User: The target is the GspH/FimT family pseudopilin from Pseudomonas aeruginosa.

Target sequence: MRCCSTLAAKPCPRGARSAQALKDKDWGKGLSIGVLASGSIAAPLRKHDGFRAATLTAKEKSAVEHLTFTANGTLVPPTERTFAICQNGKTDGGRVLSISQAGRIQLEPSSKAPQSCY

Starting minibinder: PSEEEREIEIAARALDRALRRRGLSRSSRRAVIRDLRRGSPAAREIRRALRRARRRGEDPERAIERFLRRNPAVFLYFAFIGIEGAFEDDD

A model of the two together, with the target as the first chain:
Amino acid sequence: MRCCSTLAAKPCPRGARSAQALKDKDWGKGLSIGVLASGSIAAPLRKHDGFRAATLTAKEKSAVEHLTFTANGTLVPPTERTFAICQNGKTDGGRVLSISQAGRIQLEPSSKAPQSCY
Amino acid sequence: PSEEEREIEIAARALDRALRRRGLSRSSRRAVIRDLRRGSPAAREIRRALRRARRRGEDPERAIERFLRRNPAVFLYFAFIGIEGAFEDDD
Repeated sequence: MRCCSTLAAKPCPRGARSAQALKDKDWGKGLSIGVLASGSIAAPLRKHDGFRAATLTAKEKSAVEHLTFTANGTLVPPTERTFAICQNGKTDGGRVLSISQAGRIQLEPSSKAPQSCY
Repeated sequence: PSEEEREIEIAARALDRALRRRGLSRSSRRAVIRDLRRGSPAAREIRRALRRARRRGEDPERAIERFLRRNPAVFLYFAFIGIEGAFEDDD
């Protein structure tokens, strides 16, 4: 049974939630969390309006627009995700945020620069 | 202080420690704690989890760690609230 699309009136199991980038696949321009239905989060649990500093971007390596986690916190599909957080489009001084297949989220040390700002 | 205010303060301290362990800077943690105090739906879930832990005699920080592990979308939301602060701390 699929987590978020099988029963329109019934939410995913407890703990199952999605995050969605709101604009340009740049998570630094805003994101929401909630239940994903038909490609969008209609009634978000919470919404973040994005970084205040216009020079910061947060893009994911494969240009995904949403991430979904099972009730146990694992990614769907179970694939590692990598975000580059870049200032002024530069990898130098940037940060990496990674999400393992198991859903473990880690802000990597400042010594680990992103390979690309995507 | 009201019971609600006391409950929020316990939640704030526990969340702050859990976020520190996950690498968030002071500025980042302050932003997340402010969101907690505003009573957002995500913050209400955290407070509900802490009430259950309290009834079981469970340590608040341990309860918060378990909540964040089981709710990565909520942690991702918090990480993005605070990630700008990581650049402020180092720059």

Advisor: All structures and outcomes here are computed predictions, untested by experiment.

User: The first round puts aspartate in place of the binder's Arg70, which grazes the target, and isoleucine in place of Leu76, which rests against target Ile99 and Ile105. What is the expected effect?

Advisor: Binding is expected to stay about level, so the starting design stays. Ile76 keeps target Ile105 and trades Ile99 for Ala19, Leu67 and Phe69, apparently an even hydrophobic exchange.

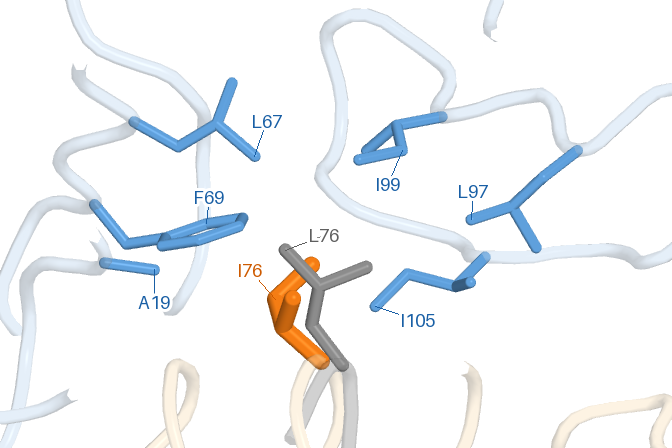
Isoleucine in place of Leu76 near target Phe69, Ile99 and Ile105, with the old side chain gray, the new orange and target residues blue. Throughout, dashed lines are the polar contacts of just the one model drawn; the text goes by what most predictions agree on, which may be fewer bonds.

User: Next come methionine in place of Val74, alanine in place of Ile81 and lysine in place of Ile83. Val74 brushes target Ile33, Ile81 meets His48, and Ile83 contacts Phe51, Ile85 and Leu107. How does the bound state fare?

Advisor: It is predicted to be greatly destabilised, with no reliable pose. Lysine's charge probably suits that greasy patch poorly, though any of the three could contribute.

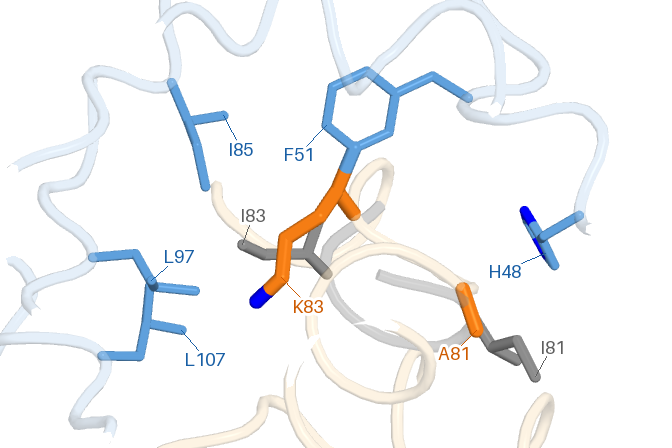
Lysine in place of Ile83 and alanine in place of Ile81, near target His48, Phe51 and Ile85.

User: Could glutamine in place of Arg70 and aspartate in place of Phe80 boost affinity? Phe80 nestles among target Trp27, Leu31, Phe51, Ala58 and Phe83.

Advisor: No, predicted binding falls sharply, and the binder cannot be placed with confidence. Burying a charge in that hydrophobic pocket is the likely cost.

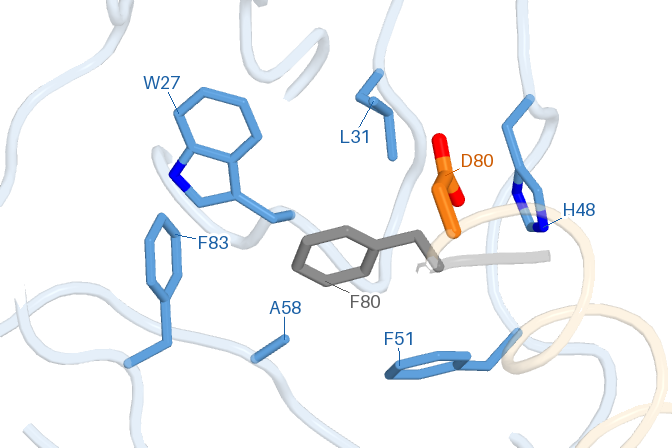
Aspartate in place of Phe80, laid onto the earlier pose, near target Trp27, Phe51 and Phe83.

User: How would binding shift with tryptophan in place of Leu76 and glutamine in place of Phe80, both at hydrophobic contacts?

Advisor: It is predicted to weaken, and the pose is uncertain. Glutamine may be too polar for the pocket, or tryptophan too bulky beside target Ile99 and Ile105.

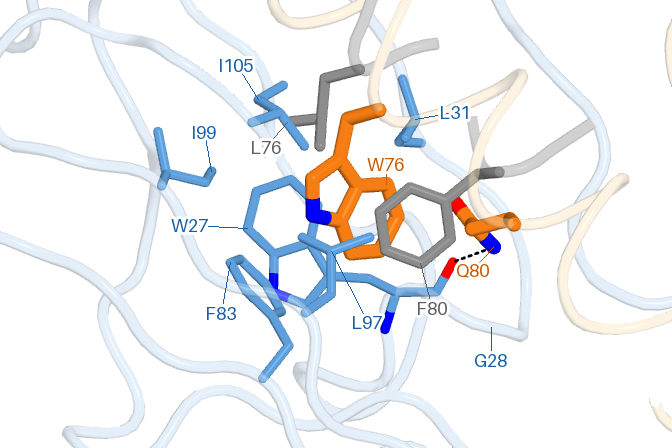
Glutamine in place of Phe80 and tryptophan in place of Leu76, near target Trp27, Phe83 and Ile105.

User: What about tyrosine in place of Ala73, which lies against target Arg17 and Phe69, with glutamate in place of the pocket's Phe80?

Advisor: They are expected to diminish binding, again without a dependable pose. Tyrosine may crowd its neighbours, and every polar replacement for Phe80 has now accompanied a loss, though never as a lone substitution.

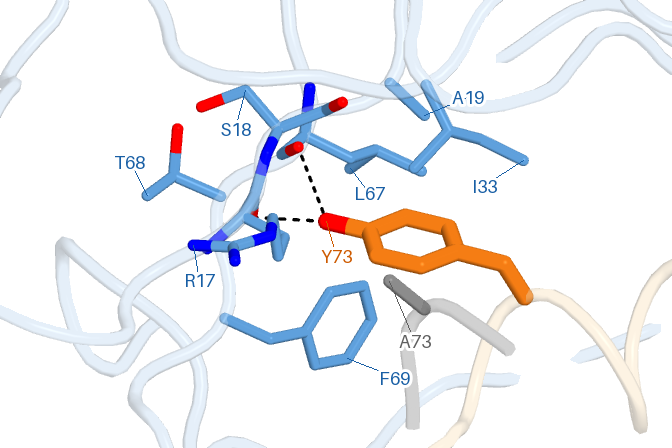
Tyrosine in place of Ala73, near target Arg17, Ile33 and Phe69.

User: Take glycine in place of Glu45, which forms a salt bridge with target Arg17, and serine in place of Pro72, which touches target Phe69 and Gly73. What happens to the bound state?

Advisor: It is predicted to be stabilised, making this the best design so far. The salt bridge goes, but Ser72 keeps proline's contacts and adds hydrogen bonds to the backbone of target Gly73 and Gly103, which may outweigh that loss. Binder Arg22 also gains backbone hydrogen bonds with target Gln106 and Leu107.

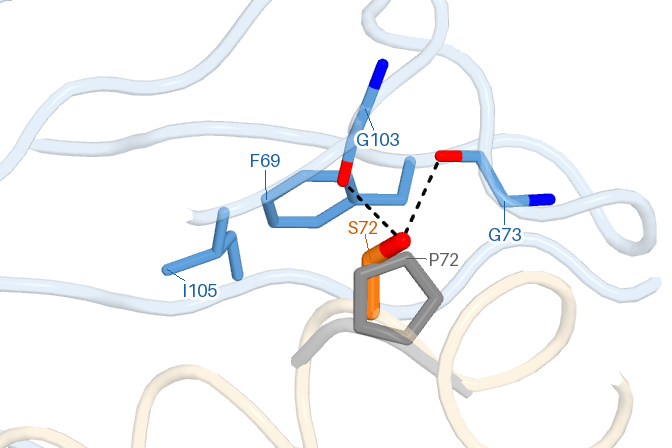
Serine in place of Pro72, near target Phe69, Gly73 and Gly103.

User: Could histidine in place of Arg22 and lysine in place of Arg70 boost binding? Arg22 sits near target Arg104, while Arg70 skims target Ala71 to Gly73.

Advisor: Yes, predicted binding improves, and both carry forward. His22 keeps the backbone bonds, rests against target Arg104 and hydrogen-bonds to the Ile105 backbone. Relief of charge repulsion may help, while Lys70 remains peripheral.

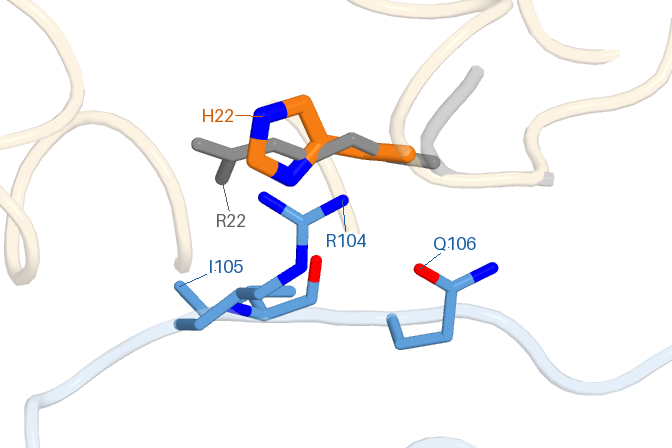
Histidine in place of Arg22, near target Arg104, Ile105 and Gln106.

User: How would binding shift with glutamine in place of that His22, glutamate in place of Gly45 and isoleucine in place of Ala79? Gly45 only brushes target Arg46, and Ala79 target Leu97 and Ile105.

Advisor: It is predicted to strengthen, giving a new best design so far. Gln22 gives up histidine's hydrogen bonds, but Glu45 restores the bridge to target Arg17 and Ile79 reaches Leu97. Binder Asn71 also hydrogen-bonds to target Arg17. These gains plausibly outweigh the loss.

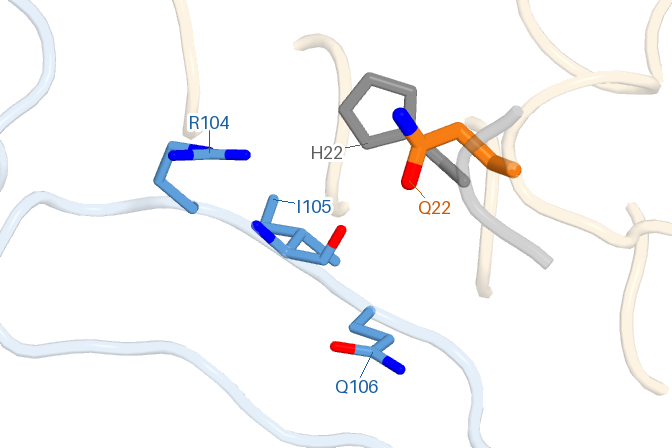
Glutamine in place of His22, near target Arg104, Ile105 and Gln106.

User: What should I expect from arginine in place of Gln22, aspartate in place of Glu65 and arginine in place of Lys70? Glu65 has no stable target contact, and the others only faint ones.

Advisor: They are expected to diminish binding. The new residues hardly engage the target either. Binder Ala42 loses a backbone bond with target Leu45, and binder Val74 leaves target Ile33, but the contacts do not show why.

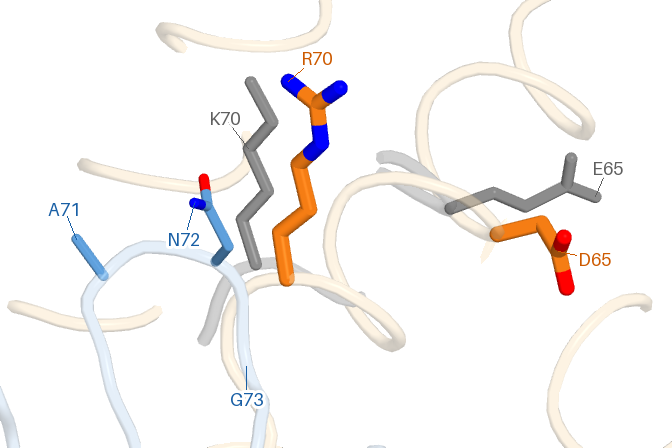
Arginine in place of Lys70 and aspartate in place of Glu65, with target Ala71, Asn72 and Gly73.

User: How does the bound state respond to serine in place of Glu45, target Arg17's partner, and histidine in place of Glu84? Glu84 contacts target Phe51, Arg52 and Leu56, hydrogen-bonding to the Arg52 and Ala53 backbone.

Advisor: It is predicted to be strongly destabilised. The salt bridge disappears, and His84 keeps only target Phe51 and the Arg52 bond. Since an earlier design improved without that bridge, I suspect the lost grip at position 84.

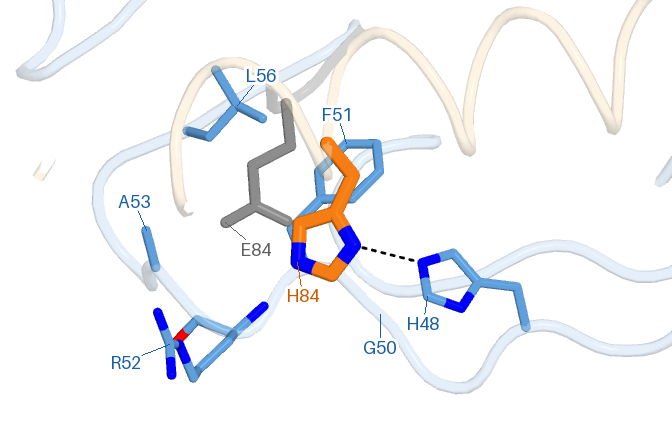
Histidine in place of Glu84, near target Phe51, Arg52 and Ala53.

User: Could serine in place of Asp35, which pairs with target Arg46, and aspartate in place of Asn71, which hydrogen-bonds to target Arg17, boost affinity?

Advisor: No, predicted binding drops steeply. Asp71 gains a salt bridge with target Arg17, but Ser35 loses contact, and binder Ser40 and Pro41 leave target Arg46 and Leu45. Although binder Glu45 picks up target Arg46, Asp35 may be needed to anchor this region.

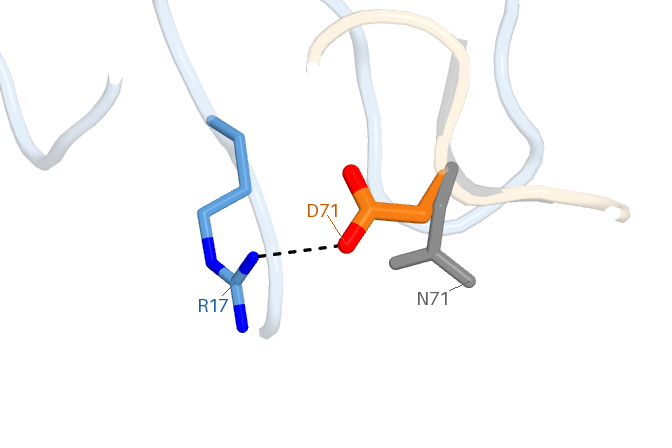
Aspartate in place of Asn71, beside target Arg17.

User: How would binding shift with phenylalanine in place of the salt-bridging Glu45 and methionine in place of Ala73, which contacts target Arg17, Ile33 and Phe69?

Advisor: It is predicted to weaken greatly. Phe45 lies against target Arg46, Met73 finds no new partners, and both binder Glu45's and Asn71's bonds to target Arg17 vanish. Methionine's bulk may disturb the fit.

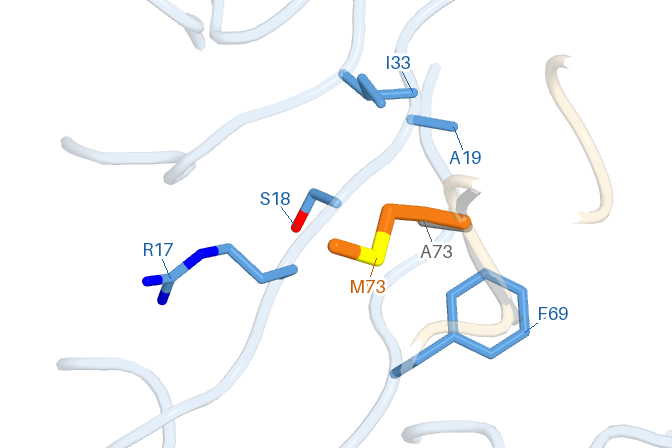
Methionine in place of Ala73, near target Arg17, Ile33 and Phe69.

User: What is expected of methionine in place of Ser72, with its two bonds to the target backbone, and tryptophan in place of Phe87, which covers target Leu56, Ile85, Gln87, Gly94 and Arg95?

Advisor: They are expected to diminish binding greatly. Met72 reaches target Ile105 but loses both hydrogen bonds, while Trp87 trades target Gly94 and Arg95 for Cys86. Either change could be responsible.

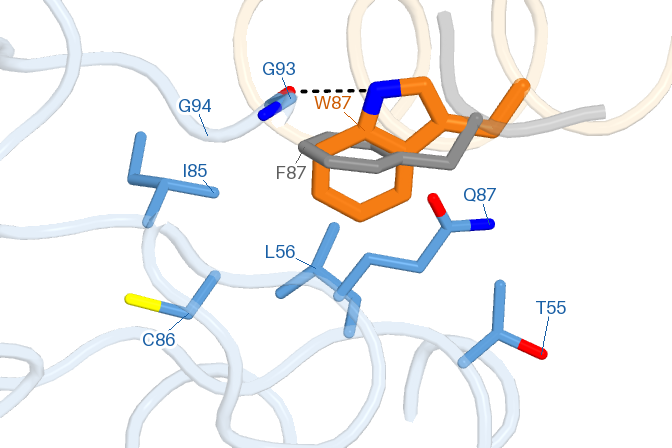
Tryptophan in place of Phe87, near target Leu56, Ile85 and Cys86.

User: And the bound state with leucine in place of Ala73, beside target Arg17, and glutamine in place of Glu84, which holds the target's Arg52 loop?

Advisor: It is predicted to be severely destabilised, with no trustworthy pose. Leucine may overfill a tight space, and neutral glutamine may hold the loop's backbone less well than a carboxylate.

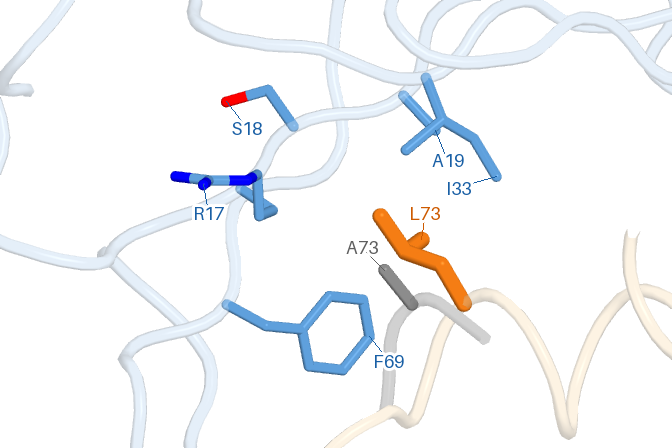
Leucine in place of Ala73, near target Arg17, Ile33 and Phe69.

User: Could proline in place of Ser40, which touches target Arg46, and arginine in place of the peripheral Lys70 boost binding?

Advisor: No, predicted binding stays about level, so neither is kept. Pro40 loses its contact and binder Tyr77 its hydrogen bond to target Arg46, while binder Leu24 gains target Leu107, perhaps compensating.

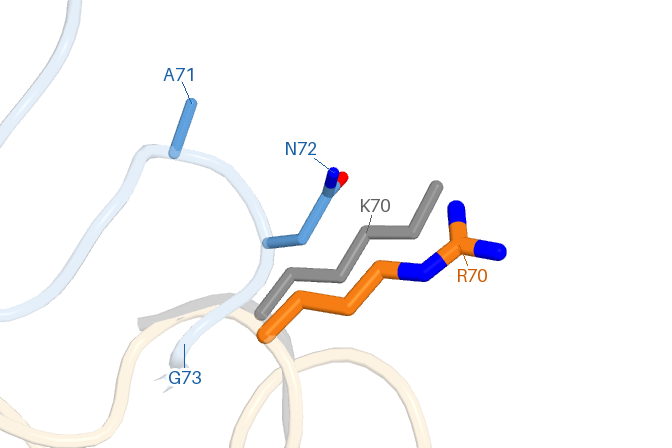
Arginine in place of Lys70, near target Ala71, Asn72 and Gly73.

User: How would binding shift with arginine in place of the peripheral Lys70 and histidine in place of Phe75, which rests on target Ile105?

Advisor: It is predicted to strengthen, and both are kept. His75 still meets target Ile105 and Arg70 stays marginal, so the contacts do not explain the gain.

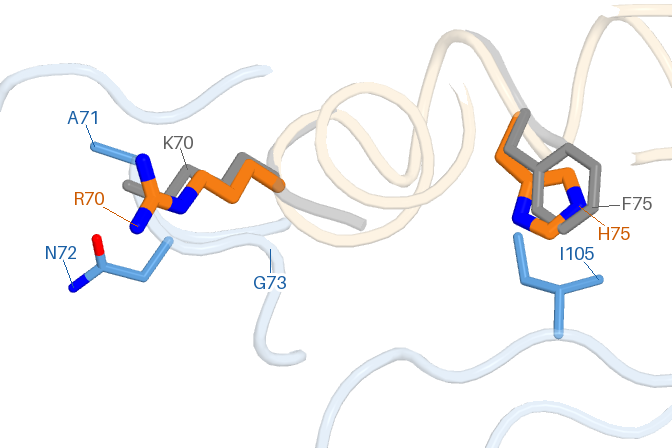
Arginine in place of Lys70 and histidine in place of Phe75, with target Ala71 to Gly73 and Ile105.

User: Which design is best overall?

Advisor: That last one, with a confident modelled interface and far better predicted binding than the start. It differs by Gln22, Ser72, His75 and Ile79.

Final sequence: PSEEEREIEIAARALDRALRRQGLSRSSRRAVIRDLRRGSPAAREIRRALRRARRRGEDPERAIERFLRRNSAVHLYFIFIGIEGAFEDDD

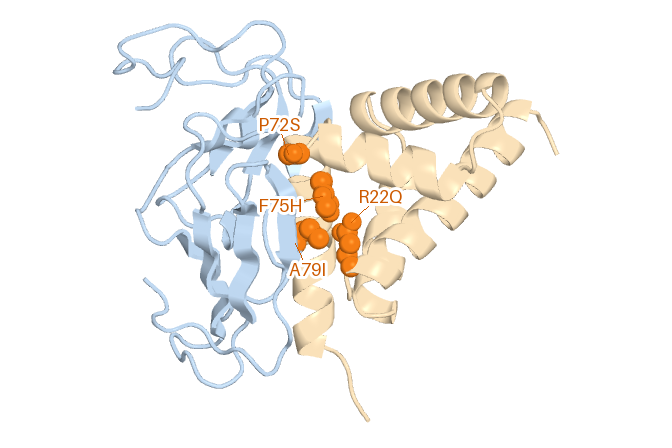
The final complex, with the target pale blue, the binder pale orange and side chains differing from the start as orange spheres.

User: What does this target want from a binder?

Advisor: The predictions favor a helix with a hydrophobic face: Phe80 in the pocket around target Trp27 and Phe83, supported by binder Leu76, Tyr77, Ile79, Ile81, Ile83 and Phe87. They favor small residues at its start, with Ser72 bonding to the target backbone and Ala73 fitting closely. Binder Glu84 holds the target's Arg52 loop, while binder Asp35 and Glu45 pair with target Arg46 and Arg17.

Because substitutions came in groups, individual effects remain inferences, but the predictions argue against polar residues at binder positions 80 and 83, bulk at 72 and 73, and losing the carboxylates at 35 and 84.